# Tuning a nanobody against S-adenosylmethionine decarboxylase

The nanobody covered a helix and the neighbouring strand of S-adenosylmethionine decarboxylase, a surface where hydrophobic side chains lay among acidic residues and lysines. All structures and outcomes here were computed, with each design judged at its predicted interface, and none was measured.

Target sequence: MKDLAPKIYRQRLIVEGKCNHPITNNQIKEYLKKLSSVLNMKTLIDPVTHKSDKYGWAGWIHWESSGCHFYAWDKPFPFFSSDIYTCKKFDIDTAIKFTNEFFRAKEIVFKSV

Starting nanobody: QVQLVESGGGLVQAGGSLRLSCAASGRTSEIILTGWFRQAQGKEREFVATIIRFLGETYYTNSVKGRFTISRDDATNTVYLQMNSLKPEDTAIYYCAATGRYSPDLPREPSLYDYWGQGTQVTVSS

Predicted structure:
Amino acid sequence: MKDLAPKIYRQRLIVEGKCNHPITNNQIKEYLKKLSSVLNMKTLIDPVTHKSDKYGWAGWIHWESSGCHFYAWDKPFPFFSSDIYTCKKFDIDTAIKFTNEFFRAKEIVFKSV
Amino acid sequence: QVQLVESGGGLVQAGGSLRLSCAASGRTSEIILTGWFRQAQGKEREFVATIIRFLGETYYTNSVKGRFTISRDDATNTVYLQMNSLKPEDTAIYYCAATGRYSPDLPREPSLYDYWGQGTQVTVSS
């Protein structure tokens, strides 16, 4: 990807995983709130979640420095995608470790930009 | 699109030591596991050791615990296998392997690893 603004700090991380059990609304809210503390992000809007009959759970938290979008599916198997985008530097390994431990993921992958 | 290059193999007397190196290049930023497998003549490839990026944890096969140490140098994208107190049964081709997938149940499985080196021969004389 061509960087049109190399002096504007941007950091993106996608962490995805398979789980043994469906992810609940309360887990999504707890995850997003704890992720803020783990990454030292100041929360401006507490976690918002929504369930779609077609797509599953969606979650979002707004930080001073951007935020995290989270999606969870039950079909064809329990699966999550955590999409972190910030204007503030954060430790990728800390985010992956926390996400893995919180959901006790069966299998986990990541991509950083 | 990860390339792994092993080095450090050779001939050593029983009780001796060797350090294997695995230099990674290419799209290494997404790698979670880097480890070592070995294959003795006439046998199947077996797990030796692996190191997990974001946990800093290591796994070893039982026959090498206390003798082998796996470590990682992030600055050079290099994983090392320090092999001490070598025995003739450690004789094998040692392969470096890496993957961007982590499964706590399967870190020892060859099928989890997407990238493989060419291998380096370790021979331990009695």

Numbering runs sequentially along each chain and follows no antibody scheme. Each round's swaps were made on the best design so far, called the parent.

## 1. Ile32 to Phe and Gly100 to Asp

Swapping Ile32 to Phe in CDR1 and Gly100 to Asp in CDR3 was predicted to impair binding. Ile32 had rested against target Ile108 and Phe110, while Gly100 had grazed target Ile108 and Val109. The variant could not be placed reliably. Crowding at position 32 or a charge beside hydrophobic residues may have hurt, but this round could not separate the two.

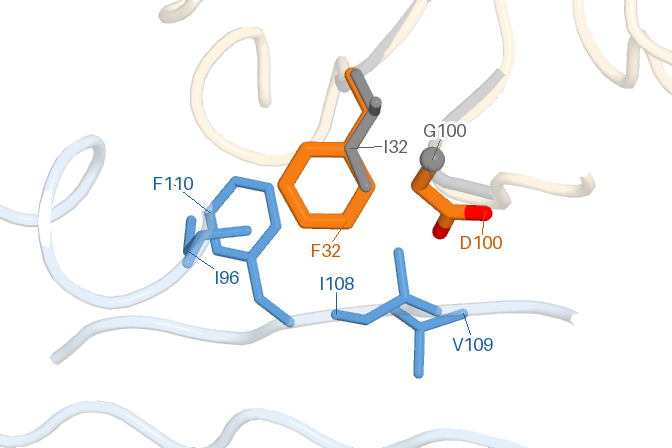
Ile32 to Phe and Gly100 to Asp overlaid on the parent's pose, with old side chains gray, new ones orange, and target Ile96, Ile108, Val109 and Phe110 blue. Each close-up shows one of several predicted models, with close polar atoms joined by dashes; only those that persist from model to model count as bonds in the text.

## 2. Glu30 to Ile

With Glu30 to Ile in CDR1, predicted binding was weaker. The glutamate had lain against target Lys111, and its replacement left no dependable pose. An acidic side chain probably suited that lysine better than a hydrocarbon did.

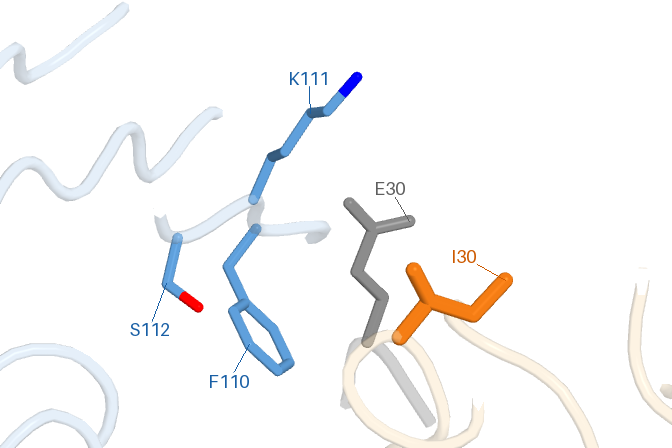
Glu30 to Ile overlaid on the parent's pose, near target Phe110, Lys111 and Ser112.

## 3. Arg101 to Asp

Arg101 to Asp in CDR3 underperformed in silico, so the starting design remained the parent. The arginine had formed a salt bridge with target Glu107 and leaned on target Val109. The variant's placement was uncertain, but reversing the charge plausibly turned attraction into repulsion.

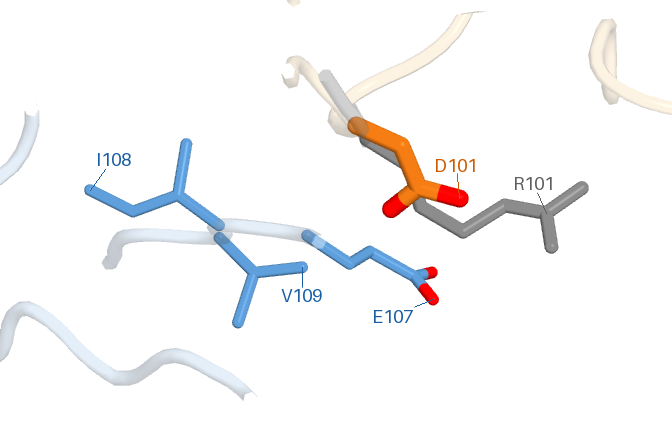
Arg101 to Asp overlaid on the parent's pose, beside target Glu107, Ile108 and Val109.

## 4. Ile32 to Ala

Ile32 to Ala in CDR1 was predicted to be highly advantageous, and the variant became the parent. Isoleucine had touched target Ile108 and Phe110, whereas alanine reached only Phe110. Meanwhile, binder Phe54 gained a contact with that same target ring. The smaller side chain may have let the neighbouring loop settle more snugly.

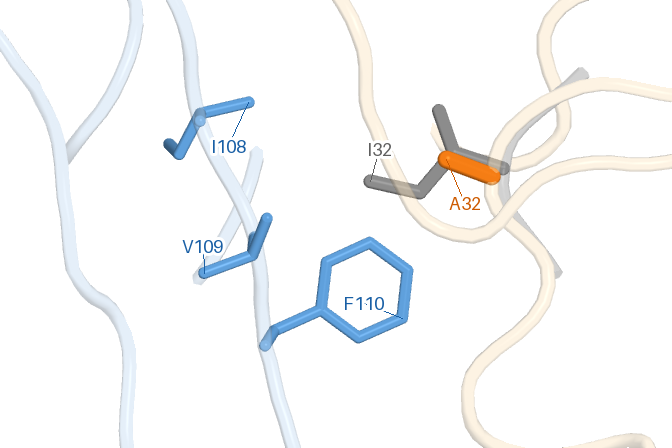
Ile32 to Ala, with target Ile108, Val109 and Phe110.

## 5. Glu30 to Asp and Ser103 to Ile

Together, Glu30 to Asp in CDR1 and Ser103 to Ile in CDR3 were predicted to improve binding, and both were kept. Asp30 stayed against target Lys111, losing the salt bridge that glutamate made in this parent but gaining a hydrogen bond to the backbone of target Ser112. Ile103 gave up serine's hydrogen bond to the backbone of target Lys106 and rested on target Glu107. Neither swap was tested alone, so the credit belonged to the pair.

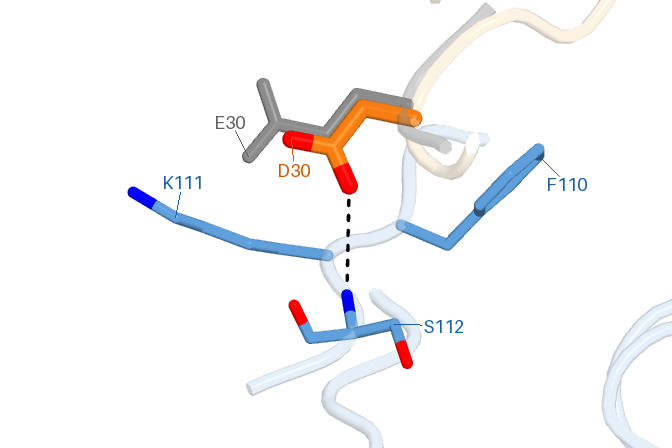
Glu30 to Asp, with target Phe110, Lys111 and Ser112.

## 6. Glu109 to Ser

Glu109 to Ser in the binder's CDR3 was predicted to be tolerated, but offered no gain and was dropped. Neither side chain engaged the target consistently, which fitted the neutral result.

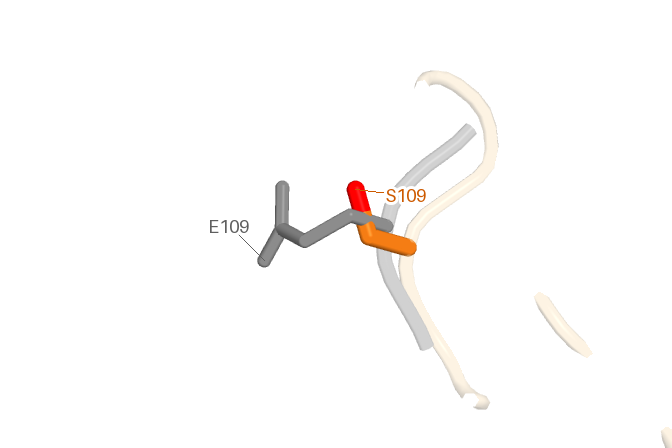
Glu109 to Ser, with no target residue near enough to draw.

## 7. Arg108 to Gly

Arg108 to Gly, also in CDR3, left predicted binding about level, and the parent stood. This position lacked a lasting target contact before and after, so removing the long, charged side chain apparently cost the interface little.

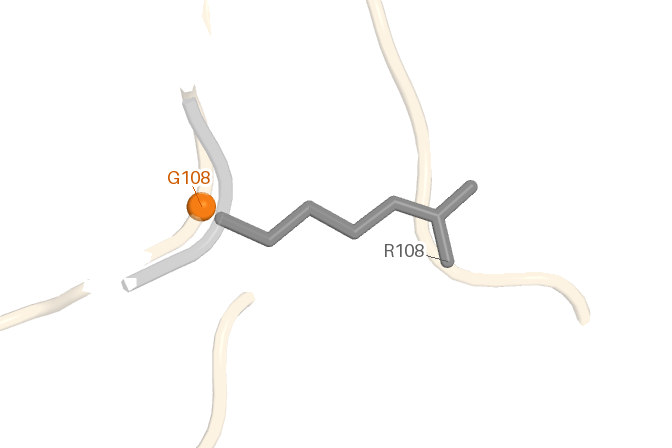
Arg108 to Gly, with no target residue within drawing range.

## 8. Ser29 to Asn and Arg101 to Ser

Combining Ser29 to Asn in CDR1 with Arg101 to Ser in CDR3 was predicted to be very damaging. Position 29 brushed target Phe110 and Ser112 either way. Ser101 hydrogen-bonded to target Glu107, but the salt bridge and the contact with target Val109 were gone. That loss seemed the likelier cause, given round 3, although Asn29 could have contributed.

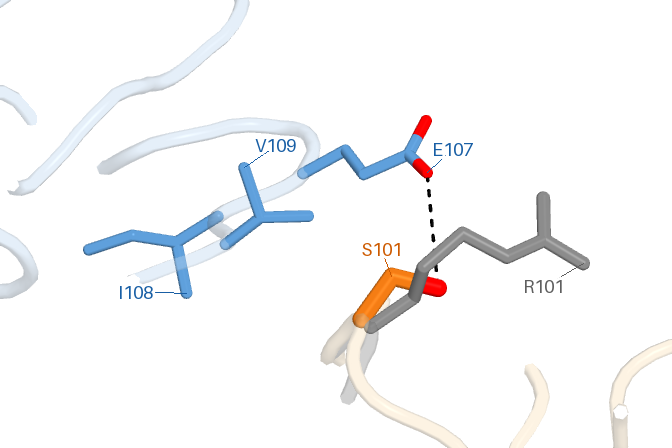
Arg101 to Ser, with target Glu107, Ile108 and Val109.

## 9. Tyr102 to Ile

After Tyr102 to Ile in CDR3, predicted binding was much weaker. Tyrosine had nestled against target Asn100 and Ile108, making a backbone-to-backbone hydrogen bond with the latter. No trustworthy pose emerged for the variant. Isoleucine has the same backbone groups, which suggested that the broad aromatic side chain had helped hold them in place.

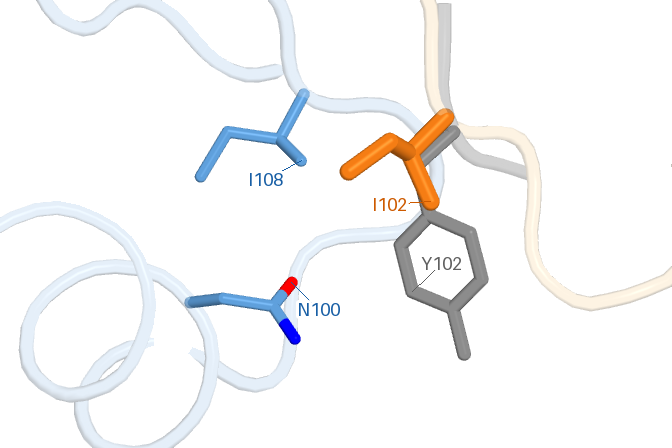
Tyr102 to Ile, with target Asn100 and Ile108.

## 10. Gly100 to Phe

Gly100 to Phe in CDR3 was predicted to be tolerated and was not adopted. Glycine had skimmed target Ile108, Val109 and Phe110, while phenylalanine skimmed only the first two. Binder Asp30 also lost its hydrogen bond to target Ser112. There seemed to be room for a ring here, but little for it to grip.

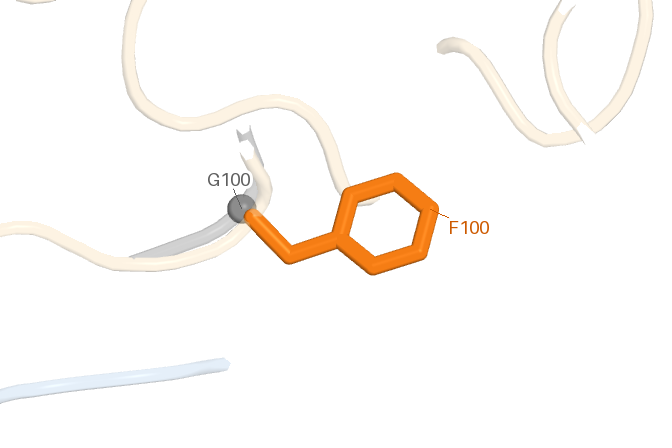
Gly100 to Phe, shown without target residues.

## 11. Arg53 to Gln and Tyr102 to Asn

The pairing of Arg53 to Gln in CDR2 and Tyr102 to Asn in CDR3 underperformed badly in silico. Arg53 had lain against target Asp93 and Phe110, forming a salt bridge with the aspartate, while Tyr102 had held target Asn100 and Ile108. The variant had no reliable placement. Losing the charge, the ring or both could have explained the drop.

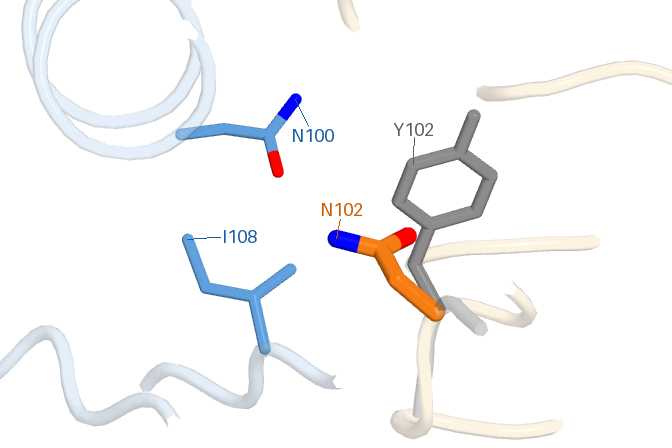
Tyr102 to Asn overlaid on the parent's pose, beside target Asn100 and Ile108.

## 12. Ser29 to Ala

Predicted binding was essentially unchanged by Ser29 to Ala in CDR1, so serine stayed. Alanine kept the faint contacts with target Phe110 and Ser112 and added an equally faint one with target Ile92. The hydroxyl therefore appeared dispensable.

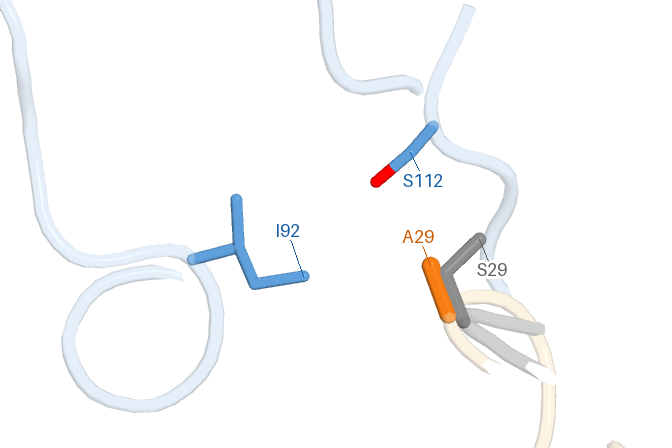
Ser29 to Ala, with target Ile92 and Ser112.

## 13. Ala32 to Pro

Ala32 to Pro in CDR1 was predicted to impair binding severely. Both residues sat against target Phe110, so the contacts did not explain the result. Proline restricts the backbone and lacks an amide hydrogen, and either property might have disturbed the loop.

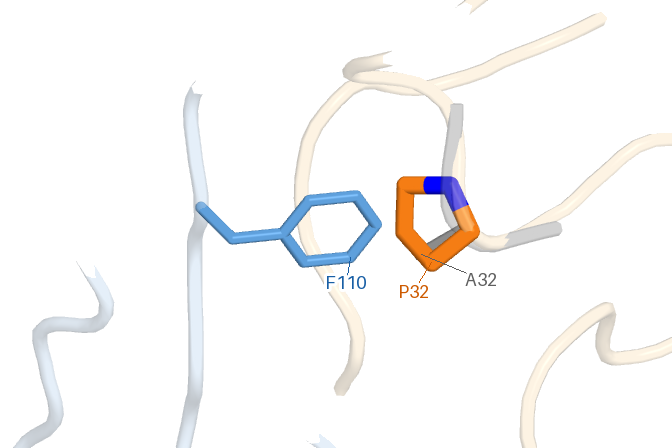
Ala32 to Pro, with target Phe110.

## 14. Phe54 to Leu

Phe54 to Leu in CDR2 made predicted binding far weaker. The ring had spanned Asp93, Ile96, Lys97 and Asn100 on the target's helix and Phe110 on its strand. The leucine variant could not be positioned with confidence. Hydrophobicity alone seemed insufficient at a spot that had housed a large, flat ring.

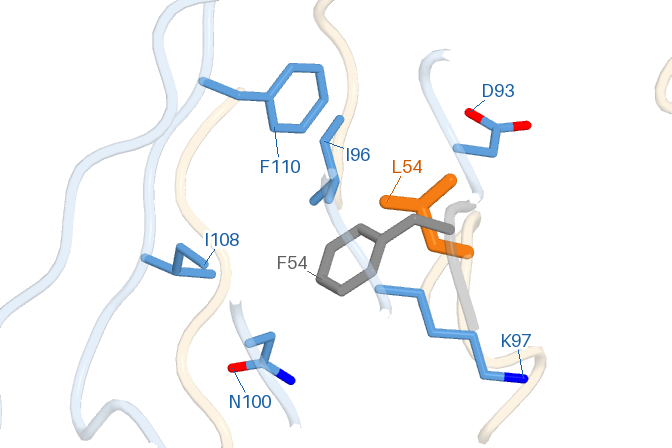
Phe54 to Leu, with target Asp93, Ile96, Lys97, Asn100, Ile108 and Phe110.

## 15. Pro107 to Leu

Pro107 to Leu in CDR3 outperformed the parent in silico and was carried forward. Neither residue made a persistent contact with the target, leaving the gain without a direct explanation. Removing proline's constraint may have helped the loop present its other side chains.

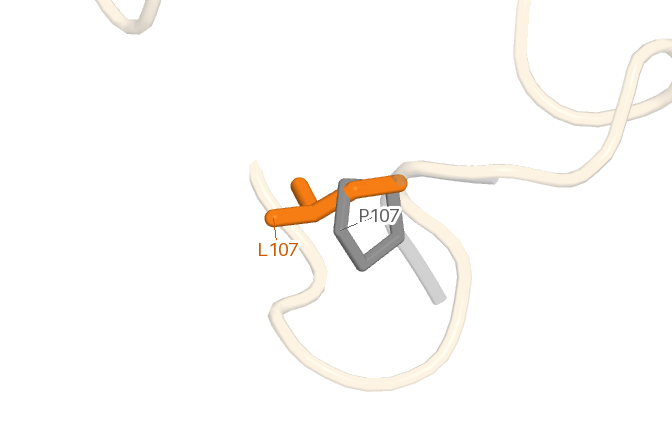
Pro107 to Leu, with no target residue close enough to show.

## 16. Arg27 to Gln and Phe54 to His

Arg27 to Gln in CDR1 with Phe54 to His in CDR2 was predicted to be strongly damaging. Arg27 had touched target Lys111 despite their like charges, and Phe54 had bridged the target's helix and strand. The new pose was too uncertain to interpret. In light of round 14, the smaller, more polar histidine was the main suspect, but the effect of Gln27 alone remained unknown.

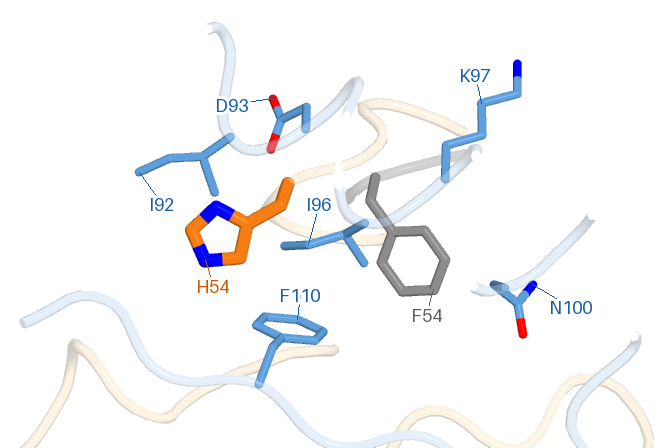
Phe54 to His, with target Ile92, Asp93, Ile96, Lys97, Asn100 and Phe110.

## The final design and what the target favored

The best design came from round 15 and carried Glu30 to Asp, Ile32 to Ala, Ser103 to Ile and Pro107 to Leu. It far outperformed the starting nanobody in silico, with a confidently modelled interface.

Final sequence: QVQLVESGGGLVQAGGSLRLSCAASGRTSDIALTGWFRQAQGKEREFVATIIRFLGETYYTNSVKGRFTISRDDATNTVYLQMNSLKPEDTAIYYCAATGRYIPDLLREPSLYDYWGQGTQVTVSS

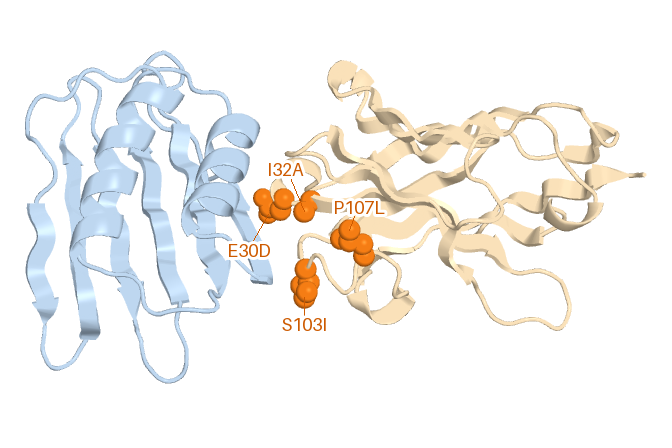
The final complex, with the target pale blue, the binder pale orange and the side chains that differ from the start as orange spheres.

The predictions favored two aromatic anchors on the binder: Phe54 across the target's helix and strand, and Tyr102 at target Asn100 and Ile108. They also favored complementary charges, with binder Arg101 facing target Glu107 and an acid at binder position 30 beside target Lys111, preferably Asp combined with Ile103. Binder Arg53 paired with target Asp93, though its contribution was never isolated.

Alanine did best at binder position 32, against target Phe110, and leucine was preferred to proline at binder position 107. Binder positions 29, 100, 108 and 109 each accepted a single swap without benefit. The predictions argued against bulk or proline at position 32, smaller replacements for the aromatic anchors, and loss of the matching charges at positions 30 and 101.